User: My target is a cupin domain-containing protein from Streptomyces chartreusis, and my binder is a nanobody.

Target sequence: MCQTVFQPGTGLPLHSHNVEESVLILEGEATAEIAGEFFDLETGQATWVPAGVPHRLFNRGQGVMRIHWVYGGRDVTRTITATGETFEHLSTHDRGGAPTT

Starting nanobody: QVQLVESGGGLVQAGGSLRLSCAASGRTFSILAMGWFRQAPGKEREFVAAINSITGTTYYADSVKGRFTISRDNAKNTVYLQMNSLKPEDTAVYYCAADHPGYNDYMSDDYEYWGQGTQVTVSS

Modelled complex:
């Protein structure tokens, strides 16, 4: 089970996975883009994204955004929507602007 | 979709000042960063300055530190570049950039949205 912390004004580029993904907001607030629609989320709310659906989370708040994320399978990839490039998840190339501490 | 419109360019003598503006419109709530790049004739486009749209943290190229100041008016979705102590080598087309910096690297030129540019000419 994995957690990621996003500083204010950070997030990942729009991307998709080869499996479904669930995300729970543990701390702070988030903005989700899912299939072109935007949703504001607060602590205790969650998203679910089917495999192949472009999505991202980003932090428009003034505090940290801490999330817990779970994939619906193993051997997860990440495809960057703007470029079409695909990577294995958690590679050094796959590290968007939210490094783990 | 985000649209960016730069203004404030012009001709100025060395040692002078200009203030550039970049107004953003459209889906502005999704913009996490804005920045300025410049391109002189025959050269590659280079980073000038950037600002985190949420925290106001600023970043500068070494060549402009102490002379240029980037700022943002959140109510107007506008960033400014105050350029002081201008030198002939600052002559370039200045481009405003916004949104989705890959891996949150503000200095790279992979921003999603760009303005058309405004000319700054510094005479010696």
């Amino acid at each position: 089970m994995c957690q990621t912390v996003f500083q204010p004004g950070t997030g990942l580029p729009l991307h998709s996975h080869n499996v479904e993904e669930s995300v729970l907001i543990l701390e702070g607030e988030a903005t989700a883009e899912i299939a072109g629609e935007f949703f504001d989320l607060e602590t205790g709310q969650a998203t679910w994204v089917p495999a192949g659906v472009p999505h991202r989370l980003f932090n428009r708040g003034q505090g940290v955004m801490r999330i817990h994320w779970v994939y619906g399978g193993r051997d997860v990839t990440r495809t960057i929507t703007a470029t079409g490039e695909t990577f294995e998840h958690l590679s050094t190339h796959d590290r968007g602007g939210a490094p783990t501490t | 979709q985000v649209q960016l419109v730069e203004s404030g360019g012009g001709l100025v003598q060395a040692g002078g000042s200009l203030r550039l503006s970049c107004a953003a419109s459209g889906r502005t709530f999704s913009i996490l960063a804005m920045g300025w790049f410049r391109q002189a004739p025959g050269k590659e486009r280079e980073f000038v300055a950037a600002i985190n749209s949420i925290t106001g943290t600023t970043y500068y190229a070494d060549s402009v530190k102490g002379r240029f100041t980037i700022s943002r008016d959140n109510a107007k979705n506008t960033v400014y570049l105050q350029m002081n102590s201008l030198k002939p080598e600052d002559t370039a087309v200045y481009y405003c950039a916004a949104d989705h910096p890959g891996y949150n690297d503000y200095m790279s030129d992979d921003y999603e949205y760009w303005g058309q540019g405004t000319q700054v000419t510094v005479s010696s």

Where does the nanobody sit?

Reply: It sits across a patch of strands and loops. In its CDR1, R27, F29 and S30 gather around target F38, while L32 lies against target G9, T10 and F58. In CDR2, N52, I54 and T55 meet the target loop around P8. Numbering is sequential along each chain, without an antibody scheme. All structures and binding effects here are computed rather than measured.

User: Binder F29 touches target F38 and R60, while P101 in CDR3 has no stable partner. What consequence do F29→I and P101→M have for binding?

Reply: Predicted binding becomes far weaker. The mutant cannot be placed reliably on the target, so there are no contacts to explain the loss. The starting design remains the current lead.

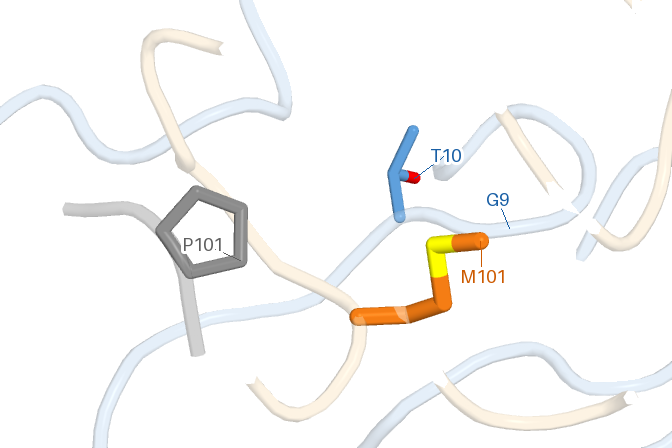
P101→M is overlaid on the earlier pose near target G9 and T10, with the old side chain gray, the new one orange and target residues blue. Here and below, any dashes link polar atoms that lie close in one sampled model; the text counts only contacts that most of the models share.

User: Binder S30 touches target F38 and F58; S53 in CDR2 and H100 in CDR3 make no lasting contact. True or false: S30→K, S53→L and H100→S together strengthen binding.

Reply: True, predicted binding improves, and this mutant becomes the current lead. K30 forms a salt bridge with target E33 and rests against F38, S100 hydrogen-bonds to target R56, and L53 finds no partner. Lysine plausibly suits this spot because it offers a hydrocarbon stem to the ring and a positive tip to the acid, though no substitution is tested alone.

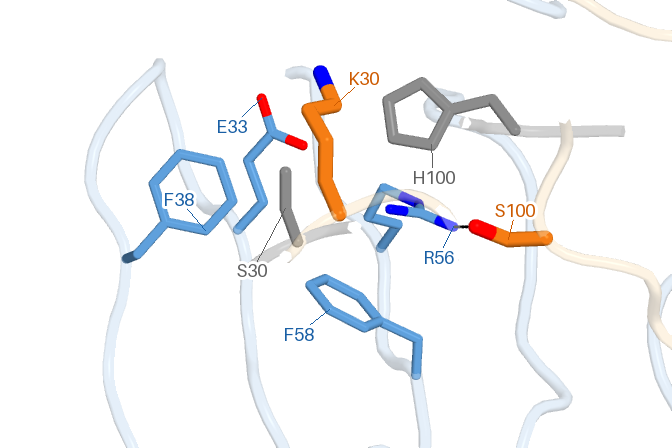
S30→K and H100→S are shown with target E33, F38, R56 and F58.

User: So K30 pairs with target E33 and S100 with target R56, while D110 in CDR3 is unengaged. Before I order K30→E, S100→Y and D110→Q, do they hurt binding?

Reply: Yes, binding is predicted to suffer, so the current lead stays. E30 still touches target F38 but bridges to R56, and Y100 leans on target P13 instead of bonding to R56. The new salt bridge may be a poor trade for the polar links given up.

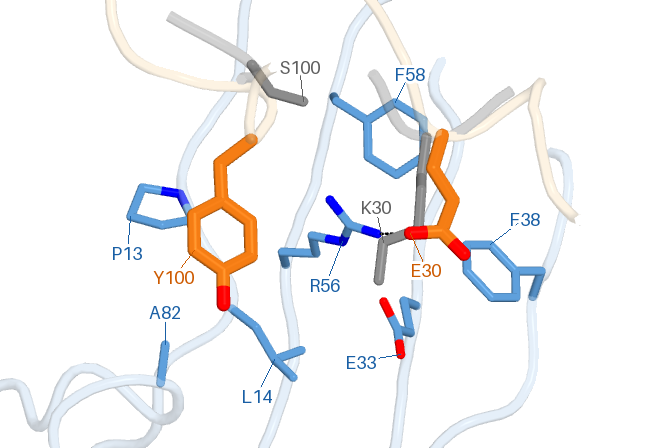
K30→E and S100→Y are shown with target P13, E33, F38 and R56.

User: F29 still touches target F38 and R60, P101 grazes target G11, and D105 in CDR3 has no stable contact. Relative to the current lead, would F29→I, P101→M and D105→K be expected to raise or lower binding?

Reply: Raise it, most likely, and all three are carried forward. I29 keeps the same neighbours, and K105 stays unengaged. M101 lies against target P13 and forms a backbone-to-backbone hydrogen bond with G11. Binder K30 and S100 gain backbone hydrogen bonds to target R56, and N52 shifts its bond from the backbone of target P8 to that of G9.

The same substitutions at 29 and 101 fare badly in the starting design, so their effect seems to depend on context, whether the substitutions already adopted or the added K105.

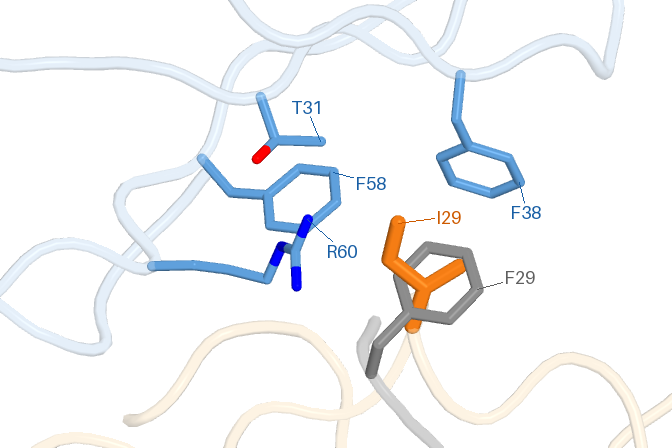
F29→I is shown with target T31, F38, F58 and R60.

User: I29 sits against target F38 and R60, and N104 in CDR3 has no regular partner. What do I29→V and N104→Y do to binding?

Reply: It becomes much weaker in the prediction, and neither is kept. V29 retains both neighbours, and Y104 even gains a hydrogen bond to the backbone of target G9. The contacts don't explain the drop, although the smaller valine may fill its space less well.

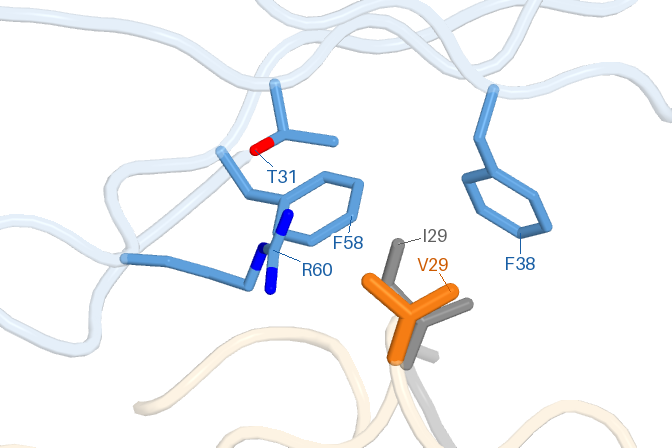
I29→V is shown with target T31, F38, F58 and R60.

User: I29 meets target F38 and R60, and M101 meets target G11 and P13. I54 touches target P8, G9 and R60, with a backbone hydrogen bond to Q62. True or false: I29→L, I54→M and M101→Y strengthen binding.

Reply: False; predicted binding gets far weaker, and the current lead stands. No dependable bound arrangement emerges. All three positions stay largely hydrophobic, which suggests that shape matters at one or more of them.

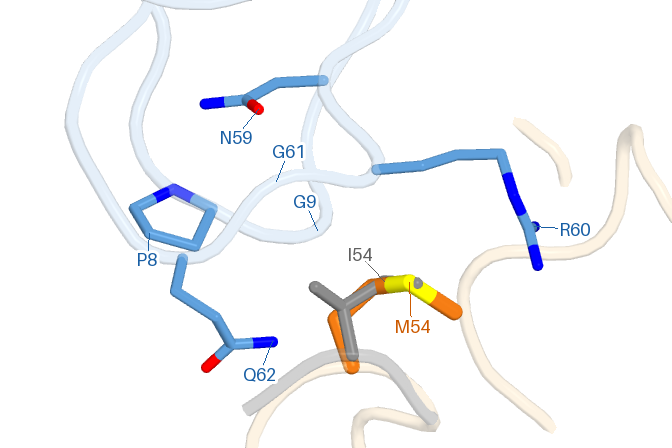
I54→M is shown with target P8, G9, R60 and Q62.

User: L32 covers target G9, T10 and F58, N52 bonds to the backbone of target G9, and S100 bonds through its backbone to target R56. Before I order L32→Y, N52→D and S100→N, do they hurt?

Reply: Yes, modelled binding suffers badly, so they are dropped. The mutant's position on the target is uncertain. Tyrosine may crowd the loop, and aspartate lacks the amide hydrogens that asparagine can donate to a backbone carbonyl.

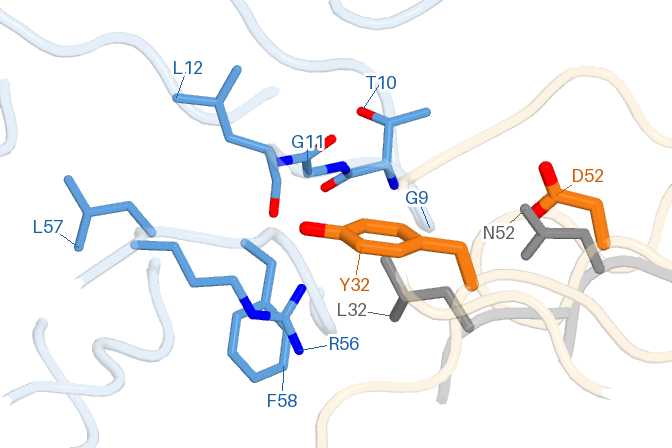
L32→Y and N52→D are overlaid on the earlier pose near target G9, T10 and F58.

User: T55 rests on target P8, I29 on target F38 and R60, and S100 bonds to target R56. Would I29→N, T55→S and S100→Y be expected to raise or lower binding?

Reply: Lower it, most likely by a lot, leaving the current lead in place. There is no trustworthy complex to inspect, but asparagine and serine both remove nonpolar surface that probably helps cover the target's rings.

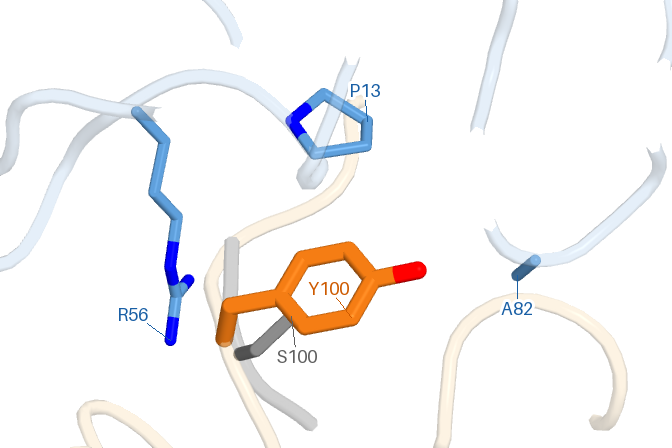
S100→Y is shown with target P13, R56 and A82.

User: In the current lead, Y103 of CDR3 touches target T10 and hydrogen-bonds to it, while T55 touches target P8. What consequence do T55→R and Y103→L have?

Reply: Computed binding becomes far weaker, and both are set aside. The nanobody has no clear placement. A long, charged arginine may fit poorly beside the proline, and leucine cannot make tyrosine's hydrogen bond, but their effects can't be separated here.

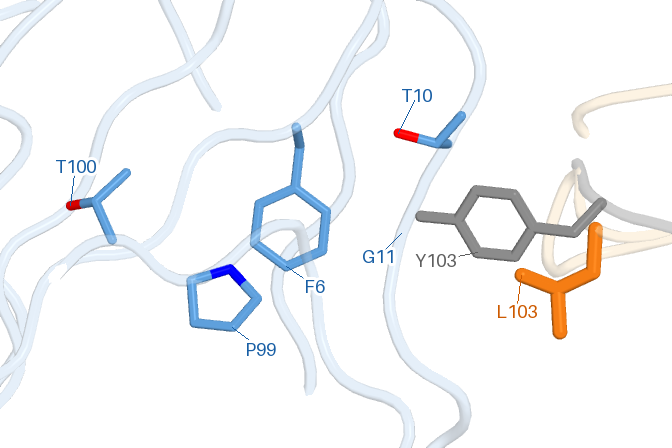
Y103→L is shown with target F6, T10 and G11.

User: I54 lies among target P8, G9, R60 and Q62, and Y103 against target T10. True or false: I54→F with Y103→T strengthens binding.

Reply: False; binding is predicted to fall steeply, so the current lead holds. The new contacts can't be assigned with confidence. One possibility is that a rigid phenyl ring fits badly between the two target loops that isoleucine spans.

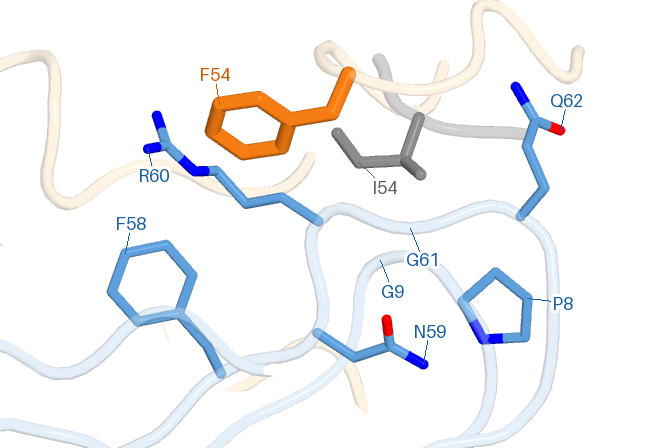
I54→F is shown with target P8, G9, R60 and Q62.

User: N52, S100 and Y103 hydrogen-bond to target G9, R56 and T10, respectively. Before N52→G, S100→N and Y103→F go on the order sheet, do they hurt binding?

Reply: Yes, predicted binding suffers severely, and none is retained. The mutant yields no convincing complex. Glycine removes the amide at 52 and phenylalanine the hydroxyl at 103, so lost hydrogen bonding could contribute, as could the larger residue at 100.

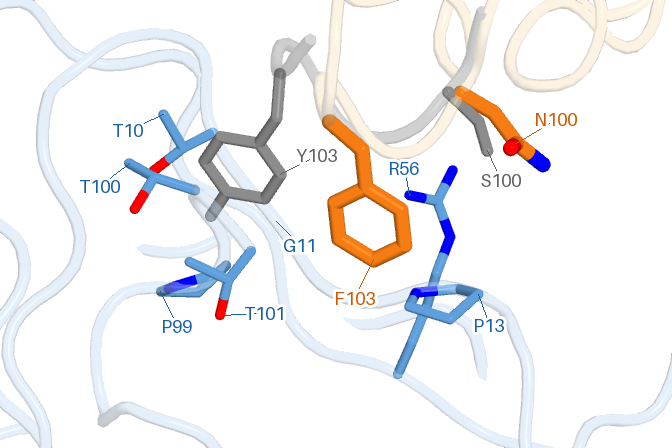
Y103→F and S100→N are overlaid on the earlier pose near target T10, G11, P13 and R56.

User: Y103 still contacts target T10, and N104 has no steady partner. Relative to the current lead, would Y103→D and N104→E be expected to raise or lower binding?

Reply: Raise it, most likely, making this mutant the current lead. Neither acidic residue holds a contact with the target. Elsewhere, M101 gains packing against target G11, and I54 loses touch with target P8. These shifts don't clearly explain the gain, but the tyrosine's contacts are evidently dispensable in this setting.

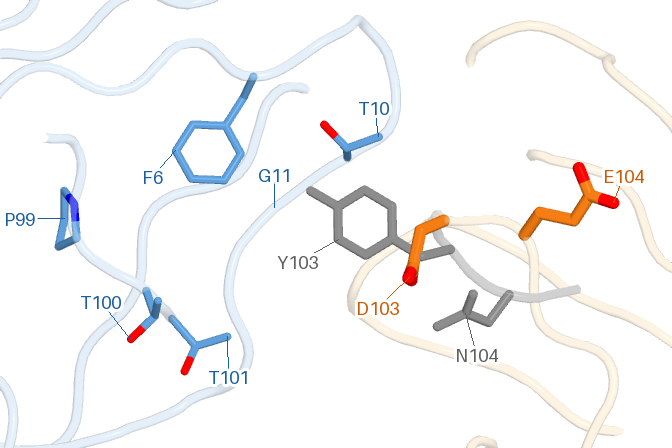
Y103→D and N104→E are shown with target F6, T10 and G11.

User: R27 lies on target F38 and bonds to the backbone of G36. I29 touches target F38 and R60, and S100 bonds to target R56. What happens to binding with R27→E, I29→Y and S100→W?

Reply: It is predicted to become far weaker, and the current lead is unchanged. No reliable binding geometry appears. Glutamate cannot donate arginine's hydrogen bond, and two large aromatics may be hard to accommodate.

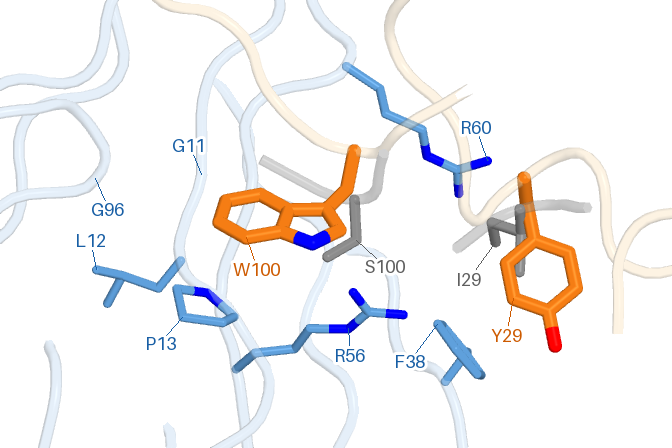
S100→W and I29→Y are shown with target P13, F38, R56 and R60.

User: M101 now lies along target G11, L12 and P13, keeping its backbone bond to G11, and I29 remains on target F38 and R60. True or false: I29→L with M101→P strengthens binding.

Reply: False; modelled binding gets much weaker, so neither is adopted. L29 keeps the same partners, but P101 only brushes target G11. Binder K30 and S100 lose their backbone bonds to target R56, and N52 loses its bond to target G9. Proline has no backbone NH and restricts loop shape, so it plausibly disrupts this network, although leucine may contribute.

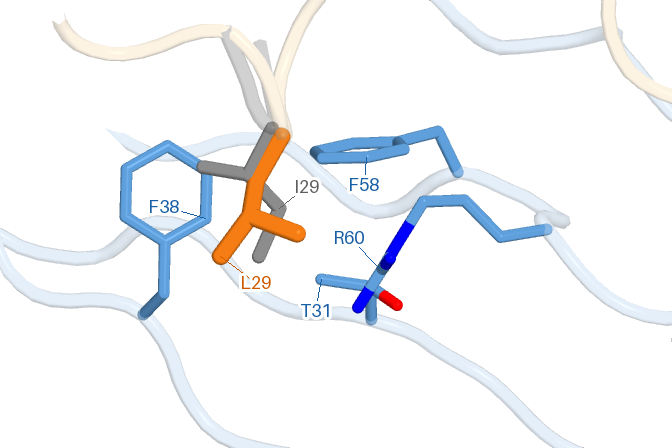
I29→L is shown with target T31, F38, F58 and R60.

User: The current lead has I29 on target F38 and R60, N52 bonded to target G9, and S100 to target R56. Before I order I29→L, N52→E and S100→G, do they hurt?

Reply: Yes, expected binding drops sharply, and the mutant is discarded. Its placement is unresolved. Glutamate is a poor partner for a backbone carbonyl, and glycine may make CDR3 too flexible.

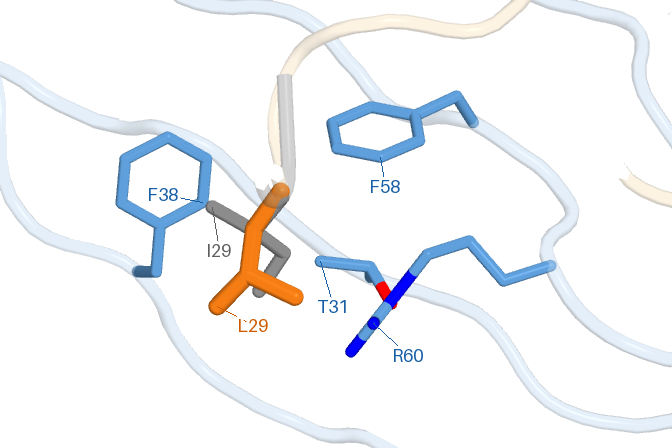
I29→L is shown beside target T31, F38, F58 and R60.

User: L32 contacts target G9, T10 and F58; I54 contacts target G9, R60 and Q62; and S100 contacts target R56. Would L32→N, I54→Y and S100→L be expected to raise or lower binding?

Reply: Lower it greatly, by the prediction, so the current lead remains. Without a credible complex, I can only infer that asparagine gives up nonpolar contact with target F58, or that the larger residues at 54 and 100 crowd the interface.

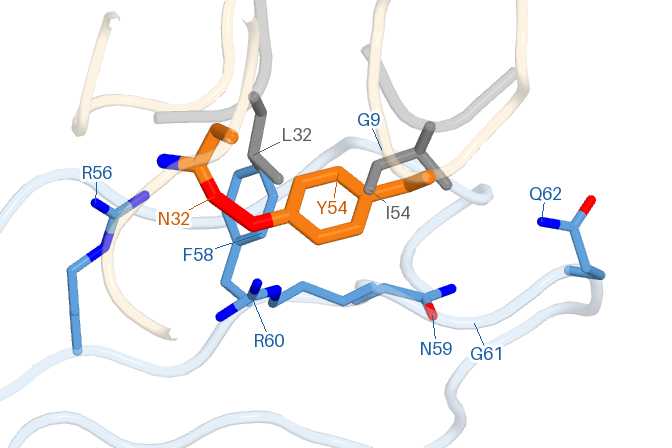
I54→Y and L32→N are shown with target G9, F58, R60 and Q62.

User: K30 engages target E33, F38 and R56, L32 covers target G9, T10 and F58, and G102 in CDR3 skims target G9 and T10. What consequence do K30→G, L32→I and G102→F have?

Reply: Predicted binding becomes much weaker, and none is carried forward. G30 keeps the backbone bond to target R56 but loses E33 and F38. I32 loses target T10, F102 only grazes target G9, and M101 loses its backbone bond to target G11. The missing salt bridge and a disturbed CDR3 are both plausible causes.

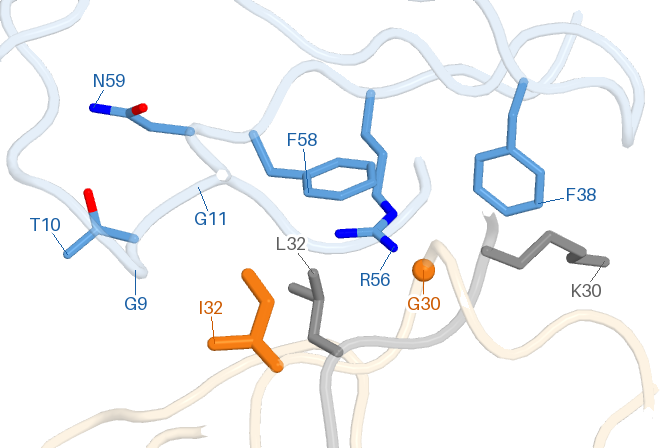
L32→I and K30→G are shown with target G9, T10, F38, R56 and F58.

User: I54 sits by target G9, R60 and Q62, and M101 along target G11 to P13. True or false: I54→N with M101→T strengthens binding.

Reply: False; computed binding gets far weaker, and the current lead stays. No well-defined complex results. Both substitutions put polar groups where nonpolar side chains lie against the target, probably sacrificing packing.

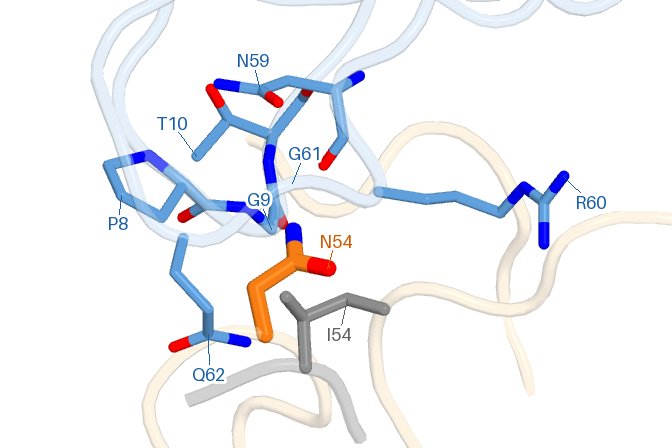
I54→N is overlaid on the earlier pose near target P8, G9, R60 and Q62.

User: R27 meets target G36 and F38, I29 meets target F38 and R60, and L32 meets target G9, T10 and F58. Before I order R27→Y, I29→Q and L32→H, do they hurt binding?

Reply: Yes, binding is predicted to suffer heavily, and they are not kept. The mutant cannot be positioned with any certainty. Glutamine and histidine may be too polar for the target's pair of phenylalanines, though losing the arginine could matter too.

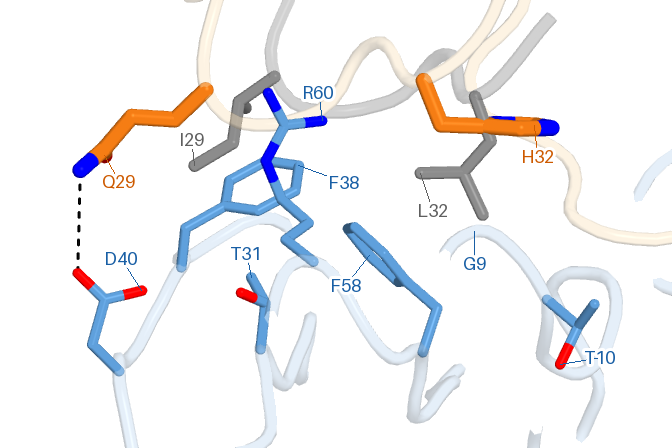
L32→H and I29→Q are shown with target G9, T10, F38, F58 and R60.

User: Which design comes out best overall?

Reply: The current lead, carrying F29→I, S30→K, S53→L, H100→S, P101→M, Y103→D, N104→E and D105→K. It is predicted to bind far better than the start, with a confidently modelled interface.

Final sequence: QVQLVESGGGLVQAGGSLRLSCAASGRTIKILAMGWFRQAPGKEREFVAAINLITGTTYYADSVKGRFTISRDNAKNTVYLQMNSLKPEDTAVYYCAADSMGDEKYMSDDYEYWGQGTQVTVSS

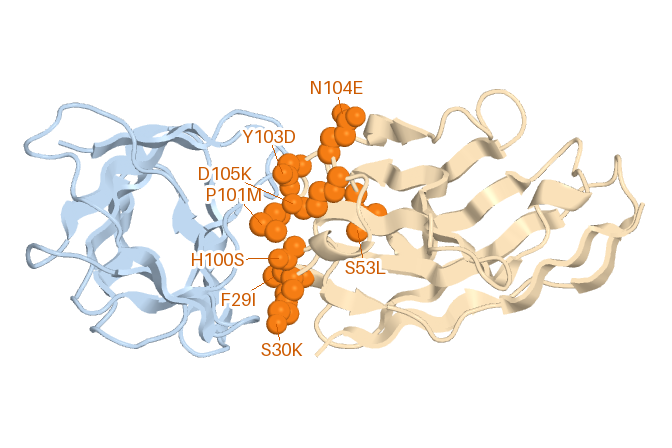
The final complex is shown with the target pale blue, the binder pale orange and the side chains that differ from the start as orange spheres.

User: What does this target want from a binder?

Reply: The predictions favor a CDR1 that covers target F38 and F58 with aliphatic side chains, isoleucine at 29 and leucine at 32. Beside them, K30 supplies a positive charge for target E33, and R27 a hydrogen bond to the backbone of target G36. In CDR2, they favor an amide at 52 for the backbone of target G9, isoleucine at 54 between target G9 and R60, and threonine at 55 against target P8. In CDR3, they favor a small serine at 100 and a flexible, nonpolar methionine at 101, whose backbones bond to target R56 and G11. Binder positions 103 to 105 accept charged residues without making steady contacts.

They disfavor mutants that remove the positive charge at 30, put polar residues at 29, 32 or 54, place aromatics at 32 or 54, enlarge 100, or restore proline at 101. Even conservative swaps at 29 appear in much poorer mutants. Because every mutant combines substitutions, these preferences are inferences about positions acting together.